An exposed tryptophan, a patch of aromatic and aliphatic side chains, and acidic and polar groups scattered among them: this site on a cyclophilin-like domain-containing protein asked a binder to cover greasy surface without stranding the hydrogen-bonding groups beside it. The binder was an antibody Fv. All structures and shifts in binding described here were computed, and none was measured.

Target sequence: MQDIRQIRILCQETEIIYTLNDSQAATELYNQLPLEVPVENFSHNEKIFYPLESLDTSDAPLASGGSGILAYYAPWQDVVLFYDDFQANSALFALGTCTAGETEIAALHGTIRIEKVVE

Starting Fv: VH: EVQLLESGGGLVQPGGSLRLSCAASGFTVSSYTMSWVRQAPGKGLEWVSSIKQTSGRIYYADSVKGRFTISRDNSKNTLYLQMNSLRAEDTAVYYCARVYSEGRTGPFYYDVWGQGTTVTVSS VL: QAVLTQPASLSASPGASASLTCTLRSGDSVGNFIIYWYQQKPGSPPQYLLRYDSDSNKQQGSGVPSRFSGSKDASANAGILLISGLQSEDEADYYCMILHNRRFVFGGGTKLTVL

Predicted structure:
């Protein structure tokens, strides 16, 4: 039985839920929560934030898909919340997928709060 | 059309200070990640510092951290490198370079370089 | 150990091919990096040549001849710059680069001589 780990992203009245994968990178992100960090927009498809500590991607799958993918870009050490299609590459790793609030990702701004979702 | 022009190099004694400037034309400096890259005489390229386009996050090579300060002045479209506590090993040609990217997740490469300005640290 | 290691020099004849290696240190896998290549001629700043991640994710710099190409050799943990049909103007210093831990890391460079 696999434990399901979820996180929430809070911005004013907006709530977005991600389900994390089992990778060490996802575990390390989870263990840094709660976080209160600036979110930045980049290009037409990304909201990003920086975790407190870099993540170990040694067992993480490469990210693929589009909107709703939670990823980690190892060279910049940032977590990426995709809200449109993206090009996969060898340095971009999957952390999880959005399970609620996907249409709200593009509107994130300012400071966000990131928390564990506890039963 | 797109150009970077470094200035402010010169001869300075160890422990001295120097401020390098990099004037950008043909693009807005705050719209790109910008770096200083240096090359000691007869040696290879060494990244020195970067300032990120959106957040203005700043990164330094370990060899210069605490001594050098990268900054930009958007009203003058100019990048700066303030160099303090200079050492002989800081002797190099200093290049200003623009990072091209298609997105946050790559690619990231230097598509525009200045001609360089020479810093000599000698007693 | 340096993050990227390049041979200091390489010589090849006009019309031949040169294969320039960029080896990552132990603990870093070439499969996890996009490898960028730059050319520098005497008295000039470096210029971007190309990048290679995979055959489906690669790019030639503007105006760079097709005789320049990139690849990876996983068994050697290295990026490769291949220059075929060598010409005298290819004599230059060549640098590989990766983005690693928020740093733009260069190899030591290879001086290519065409004679």
């Amino acid at each position: 039985m696999q434990d399901i780990r979820q996180i929430r992203i809070l911005c004013q009245e907006t709530e977005i839920i991600y389900t994390l994968n089992d990778s060490q990178a996802a575990t390390e992100l989870y263990n840094q929560l709660p976080l209160e960090v600036p979110v930045e927009n980049f290009s037409h498809n990304e909201k990003i934030f920086y975790p407190l500590e870099s993540l170990d991607t040694s067992d993480a799958p490469l990210a693929s898909g589009g909107s709703g993918i939670l990823a980690y870009y190892a060279p910049w050490q940032d977590v990426v919340l995709f809200y449109d299609d993206f090009q996969a590459n060898s340095a971009l790793f999957a952390l999880g997928t959005c399970t609620a609030g996907e249409t709200e990702i593009a509107a994130l701004h300012g400071t966000i709060r990131i928390e564990k979702v506890v039963e | 059309e797109v150009q970077l022009l470094e200035s402010g190099g010169g001869l300075v004694q160890p422990g001295g200070s120097l401020r390098l400037s990099c004037a950008a034309s043909g693009f807005t400096v705050s719209s790109y990640t910008m770096s200083w890259v240096r090359q000691a005489p007869g040696k290879g390229l060494e990244w020195v510092s970067s300032i990120k386009q959106t957040s203005g996050r700043i990164y330094y090579a370990d060899s210069v951290k605490g001594r050098f300060t990268i900054s930009r002045d958007n009203s003058k479209n100019t990048l700066y490198l303030q160099m303090n506590s200079l050492r002989a090993e800081d002797t190099a040609v200093y290049y200003c370079a623009r990072v091209y990217s298609e997105g946050r997740t790559g690619p990231f490469y230097y598509d525009v370089w200045g001609q360089g300005t020479t810093v000599t640290v000698s007693s | 150990q340096a993050v990227l290691t390049q041979p200091a020099s390489l010589s090849a004849s006009p019309g031949a091919s040169a294969s320039l290696t960029c080896t990552l240190r132990s603990g870093d896998s070439v499969g996890n990096f996009i490898i960028y290549w730059y050319q520098q001629k005497p008295g000039s700043p470096p210029q971007y040549l190309l990048r290679y991640d995979s055959d489906s994710n690669k790019q030639q710099g503007s105006g760079v001849p097709s005789r320049f190409s990139g690849s990876k050799d996983a068994s050697a943990n290295a990026g490769i710059l291949l220059i075929s049909g060598l010409q005298s103007e290819d004599e230059a210093d060549y640098y590989c680069m990766i983005l690693h831990n928020r740093r733009f890391v260069f190899g030591g460079g290879t001086k290519l001589t065409v004679l």

Heavy- and light-chain residues carry the prefixes H: and L:, target residues have no prefix, and numbering is sequential along each chain. Each variant was built on and compared with the baseline, the best design up to that point.

The first variant was L:F33→G + L:L99→F. In CDR-L1, L:F33 had only grazed S90, while L:L99 in CDR-L3 lay against P75 and W76. Predicted affinity was lower, and the starting design stayed the baseline. The glycine backbone hydrogen-bonded to S90 and the phenylalanine kept the leucine's partners, but L:I34 left N89 and L:F104 left W76. A looser loop or a bulkier ring may have disturbed the neighbouring packing.

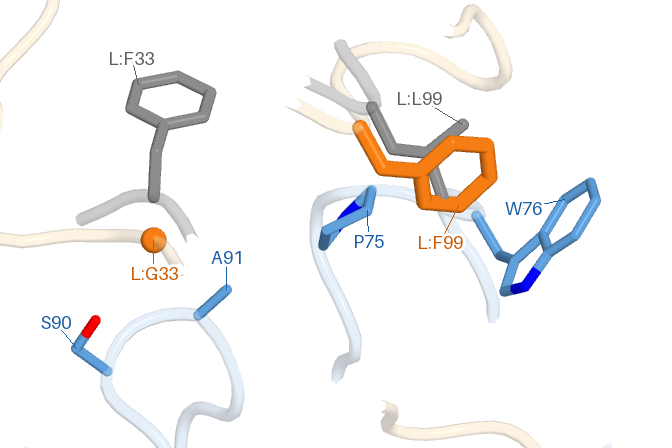
L:F33→G + L:L99→F near P75, W76, S90 and A91, with old side chains gray, new ones orange and target residues blue. Here and below, any dashes link polar atoms that lie close in one sampled model; the discussion ignores those that don't recur across predictions.

In H:K52→W + L:D53→Y, aromatics replaced a CDR-H2 lysine resting on W76 and a CDR-L2 aspartate hydrogen-bonded to the backbone and side chain of S90. The pair was predicted to be severely damaging and was dropped. The Fv could not be placed reliably, so crowding by the large rings and loss of the S90 bonds remained only plausible causes.

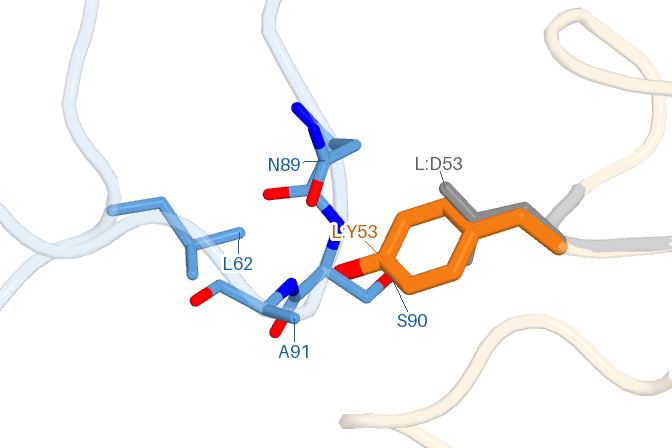
L:D53→Y laid onto the baseline pose, near L62, N89, S90 and A91.

L:D53→S + L:L99→I shortened the side chain bonded to S90 and moved the branch point of the one against P75 and W76. Predicted affinity was far lower, and neither change was kept. No dependable binding geometry emerged. Serine may have lacked the reach or charge of the carboxylate, though isoleucine could also have fitted poorly.

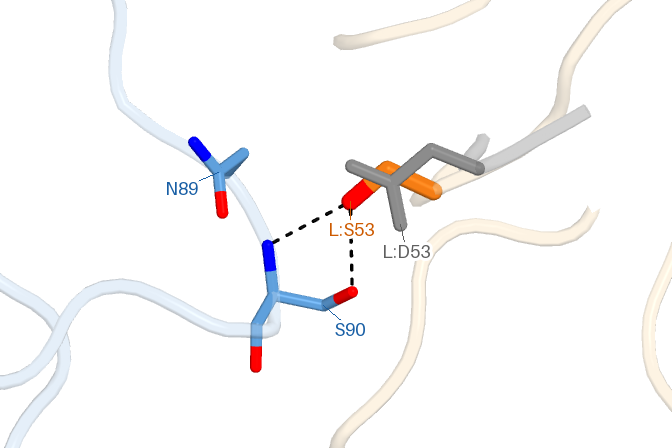
L:D53→S beside N89 and S90.

L:D53→T + L:N101→T put threonines in place of the aspartate at S90 and a CDR-L3 asparagine hydrogen-bonded to Q77. This was predicted to be very harmful, and the baseline stood. The modelled orientation was uncertain, but a short, branched alcohol may have been a poor substitute for either polar group.

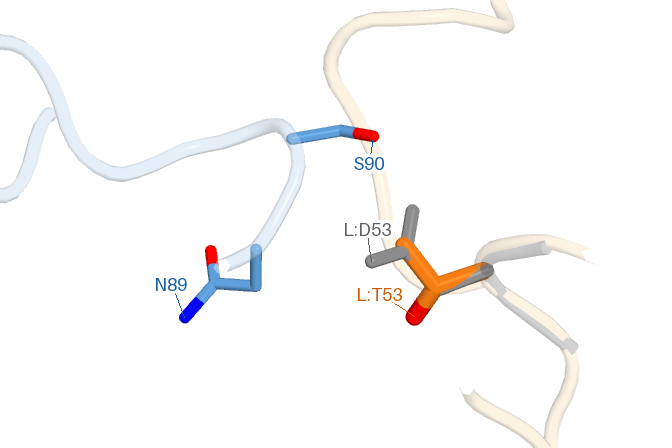
L:D53→T laid onto the baseline pose, beside N89 and S90.

H:T54→N + H:F108→H altered a CDR-H2 threonine that brushed E40, N41 and F42, and a CDR-H3 phenylalanine packed against Y73 and W76. The combination was predicted to be advantageous and became the baseline. H:N54 made no lasting contact, whereas H:H108 kept the ring packing and added a hydrogen bond to W76. Nearby, H:T105 gained a bond to E46 and packing on V80, and the H:G106 backbone bonded to Y73. A ring able to both pack and hydrogen-bond probably suited this spot, although it was not tested alone.

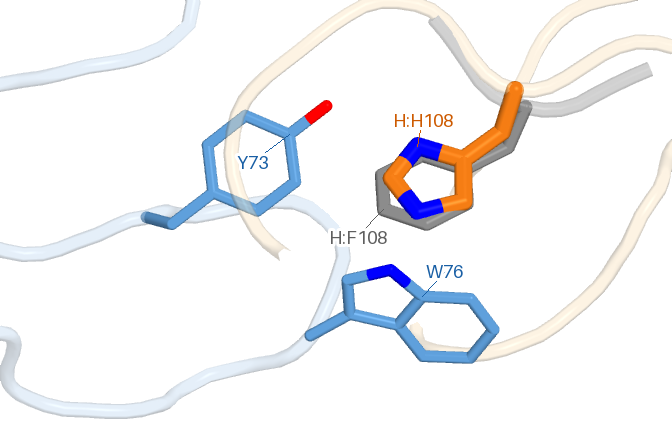
H:F108→H beside Y73 and W76.

Next came H:K52→Y + H:G106→I, at the lysine on W76 and the glycine bonded to Y73. Predicted affinity was lower, so the pair was set aside. Tyrosine still lay on W76 and isoleucine reached E46, Y73 and L92, but the Fv shifted, and H:R104 lost its packing on F42 and I48 and its backbone bond to E46. The added bulk may have levered CDR-H3 out of position.

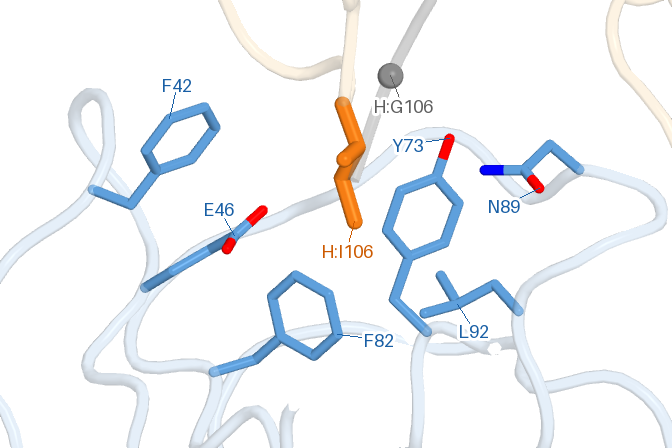
H:G106→I among F42, E46, Y73, F82, N89 and L92.

H:G106→D + L:D53→T replaced the same glycine at Y73, along with the aspartate that now packed on N89 and S90 as well as bonding to S90. The variant was predicted to be highly damaging and was discarded. It gave no trustworthy complex. Losing the S90 bonds could have been responsible, as could bringing a carboxylate near the acidic E46.

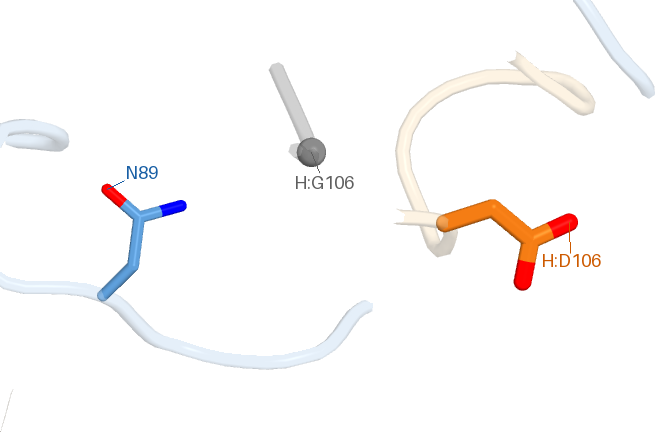
H:G106→D laid onto the baseline pose, near N89.

L:D28→I + L:F33→N lay within CDR-L1, where the aspartate had no regular contact with the target and the phenylalanine skimmed S90. Predicted affinity was higher, and both changes were carried forward. L:I28 remained out of contact and L:N33 was just as marginal at S90, so the contacts did not explain the gain. An effect on loop shape was possible.

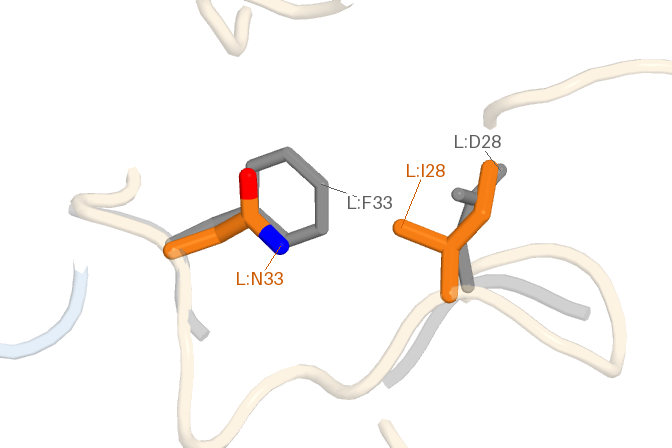
L:D28→I + L:F33→N, with no target residue close enough to draw.

L:I34→A + L:D53→L trimmed an isoleucine lying on N89 and made the aspartate at N89 and S90 nonpolar. Predicted affinity was much lower, leaving the baseline unchanged. The complex was too uncertain to read. Leucine is roughly aspartate's shape but has no side-chain hydrogen bonds to offer, and alanine may have left N89 uncovered.

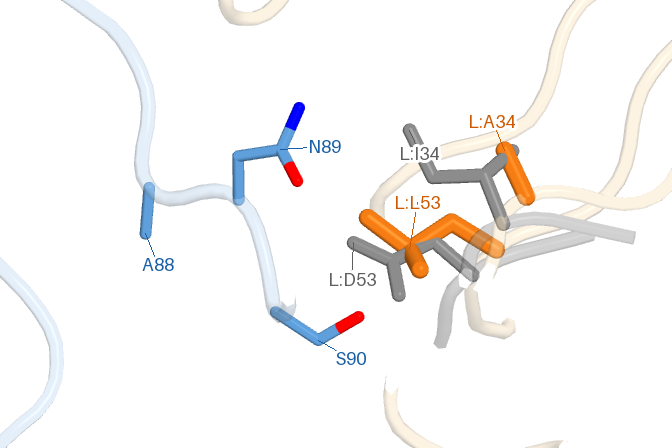
L:I34→A + L:D53→L near A88, N89 and S90.

H:R104→S + H:G106→P reworked CDR-H3. The arginine had packed on F42, I48 and W76, hydrogen-bonded to Y50 and, through its backbone, to E46, and formed a salt bridge with D78; the glycine had bonded to Y73. The pair was predicted to be helpful and was adopted. Serine kept the backbone bond to E46, added a side-chain bond to it and touched Y73, while proline lay on N89. H:K52 gained a bond to Y50 and L:N32 one to the S90 backbone, though H:T105 lost E46. The arginine's contacts may not have repaid the cost of confining a long, charged side chain.

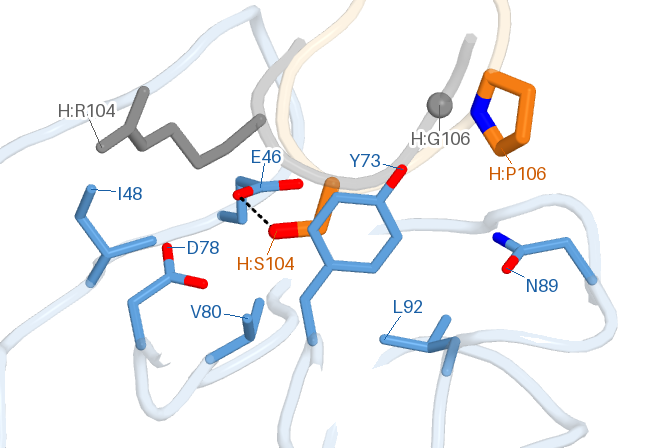
H:R104→S + H:G106→P among E46, I48, Y73, D78, V80, N89 and L92.

In L:G31→A + L:R102→W, the glycine had bonded through its backbone to S90. The CDR-L3 arginine had made a main-chain bond with P75, lain against W76 and Q77, and hydrogen-bonded to Q77. These changes were predicted to be harmful and were not retained. The backbone bonds survived, and tryptophan packed on W76 and bonded to its backbone, but the Q77 contacts at this position vanished. H:K52 also traded W76 for a salt bridge with E40. Either loss could have contributed.

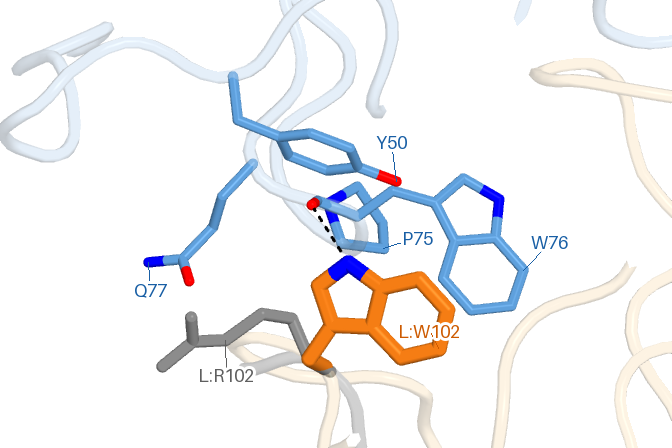
L:R102→W near Y50, P75, W76 and Q77.

H:T33→M + H:G103→W enlarged a CDR-H1 residue with no stable contact and a CDR-H3 glycine at the fringe of F42, S43 and E46. Predicted affinity was lower, and the baseline held. Methionine reached W76, but tryptophan found no steady partner. H:K52 came off W76, H:H108 came off Y73, and H:S104 lost its side-chain bond to E46, suggesting that the larger residues displaced useful contacts.

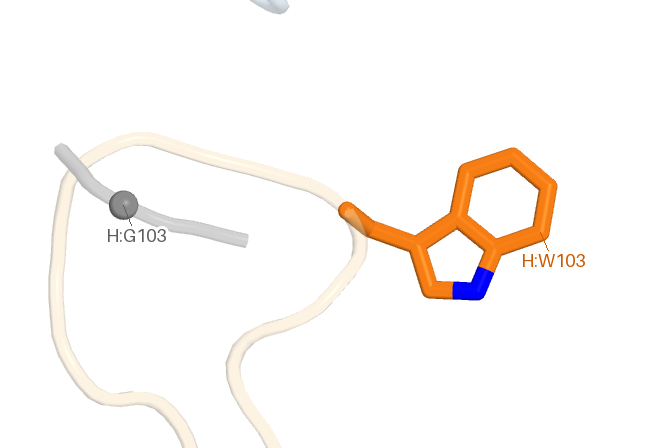
H:G103→W with the old binder laid onto the new pose and no target residue close enough to draw.

H:S104→V + H:Y109→D exchanged the serine that bonded to E46 and touched Y73, plus a tyrosine with no persistent contact. The variant was predicted to be tolerated, with no clear gain, and was not adopted. Valine only brushed S43, and aspartate stayed out of contact. New packing by H:T105 on E46 and L:D53 on N89 may have offset the lost bonds.

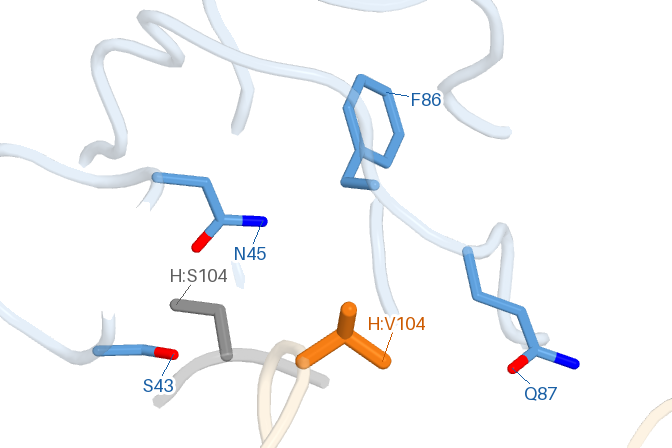
H:S104→V with the old binder laid onto the new pose, near S43, N45, F86 and Q87.

H:P106→G + L:N101→D restored glycine where proline lay on N89 and gave a negative charge to the residue bonded to Q77. Predicted affinity was higher, making this the new baseline. The glycine backbone bonded to Y73 again, H:T105 regained its bond to E46 and packed on V80, and H:S104 met F42. L:D101 kept the bond to Q77. Glycine may have let the loop settle, or the carboxylate may have been a better acceptor; their shares could not be separated.

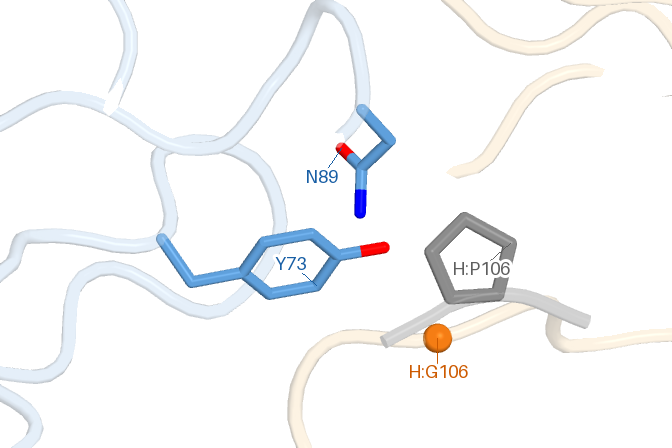
H:P106→G beside Y73 and N89.

H:S104→V + H:T105→W replaced the serine at F42 and E46 and its neighbour, a threonine that bonded to E46, packed on Y73, V80 and L92, and held N89 through its backbone. Predicted affinity was about the same, so the baseline stayed. Valine packed on F42, I48, W76 and D78. Tryptophan bonded to N45 and spread over E46, F82, F86, Q87 and L92, and both residues kept their backbone bonds. Broader packing perhaps only balanced the loss of the hydroxyl bonds to E46.

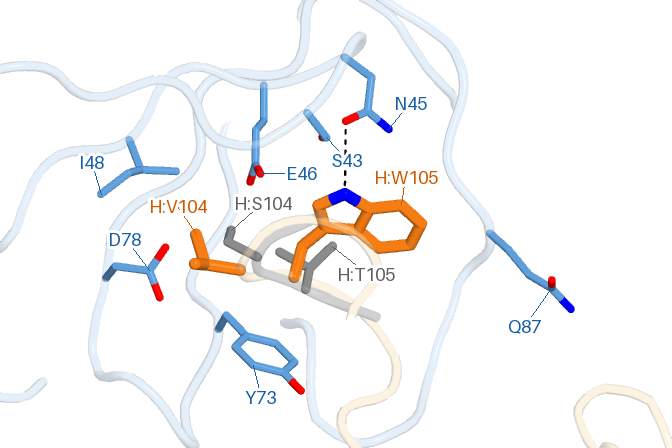
H:S104→V + H:T105→W among S43, N45, E46, I48, Y73, D78 and Q87.

H:T105→P + L:F104→Y changed that same threonine, with its E46 bond and hydrophobic contacts, and a CDR-L3 phenylalanine resting on W76. The pair was predicted to be harmless but no better, and was left behind. Proline packed on Y73, V80, F82 and L92 and kept the backbone bond to N89, while tyrosine stayed on W76. Gains along CDR-H3 may have been cancelled as H:K52 and H:Y59 came away from W76.

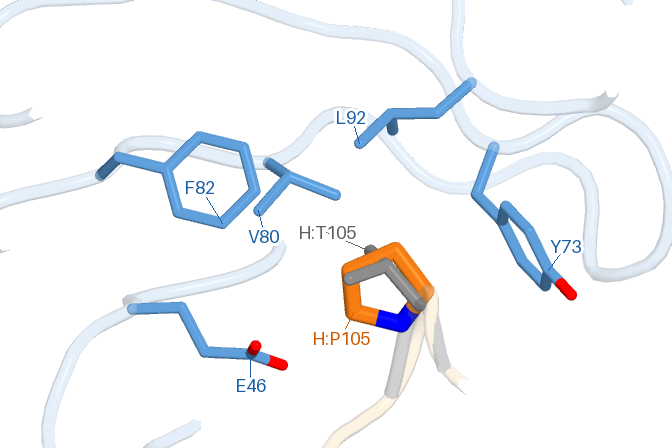
H:T105→P among E46, Y73, V80, F82 and L92.

H:S104→T + H:H108→N added a methyl group to the serine at F42 and E46 and removed the ring that packed on Y73 and W76 and bonded to W76. Predicted affinity was essentially unchanged, and the baseline was retained. Threonine kept the serine's contacts, reached I48 and bonded to D78. Asparagine preserved the W76 contacts but lost Y73, so a gain and a loss may have evened out.

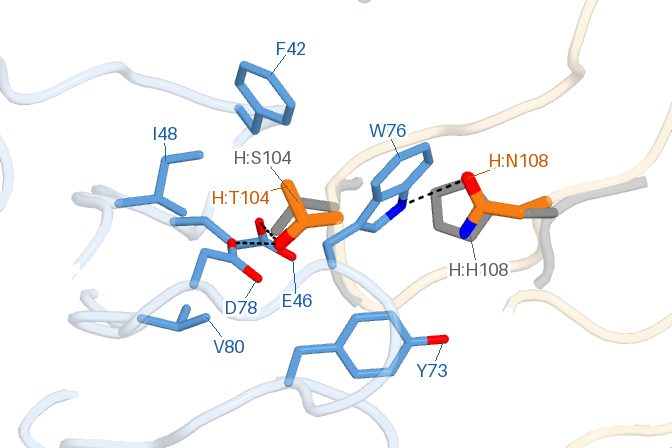
H:S104→T + H:H108→N among F42, E46, I48, Y73, W76, D78 and V80.

The best design overall carried H:T54→N + H:R104→S + H:F108→H + L:D28→I + L:F33→N + L:N101→D. Its predicted affinity was far higher than that of the starting Fv, and its interface was modelled with confidence.

Final Fv: VH: EVQLLESGGGLVQPGGSLRLSCAASGFTVSSYTMSWVRQAPGKGLEWVSSIKQNSGRIYYADSVKGRFTISRDNSKNTLYLQMNSLRAEDTAVYYCARVYSEGSTGPHYYDVWGQGTTVTVSS VL: QAVLTQPASLSASPGASASLTCTLRSGISVGNNIIYWYQQKPGSPPQYLLRYDSDSNKQQGSGVPSRFSGSKDASANAGILLISGLQSEDEADYYCMILHDRRFVFGGGTKLTVL

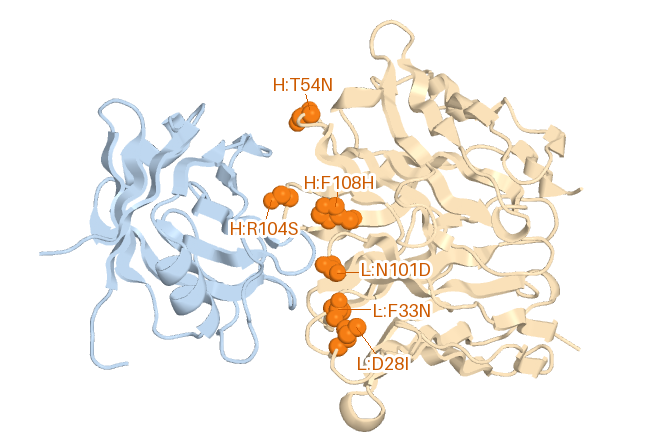
The whole final complex, with the target pale blue, the binder pale orange and side chains that differ from the start as orange spheres.

The predictions favored, most consistently, keeping aspartate at L:53 to hydrogen-bond with S90. Every variant that replaced it fared far worse, although each also carried another change. Around P75, W76 and Q77, they favored packing from H:K52, H:Y59, L:L99 and an aromatic at L:104, together with polar partners: H:H108 for W76, and L:D101 and L:R102 for Q77.

In CDR-H3, the preferred design had small hydroxyl-bearing residues at H:104 and H:105 facing E46, and glycine at H:106 bonding to Y73. The salt bridge to D78 was dispensable, and there was latitude for valine or threonine at H:104, tryptophan or proline at H:105, and asparagine at H:108. Choices to avoid, all judged from paired changes, were aromatics at H:52, H:103, L:99 or L:102, and isoleucine or aspartate at H:106. On the whole, the predictions favored compact side chains that satisfied the target's polar groups while leaving the packing around W76 intact.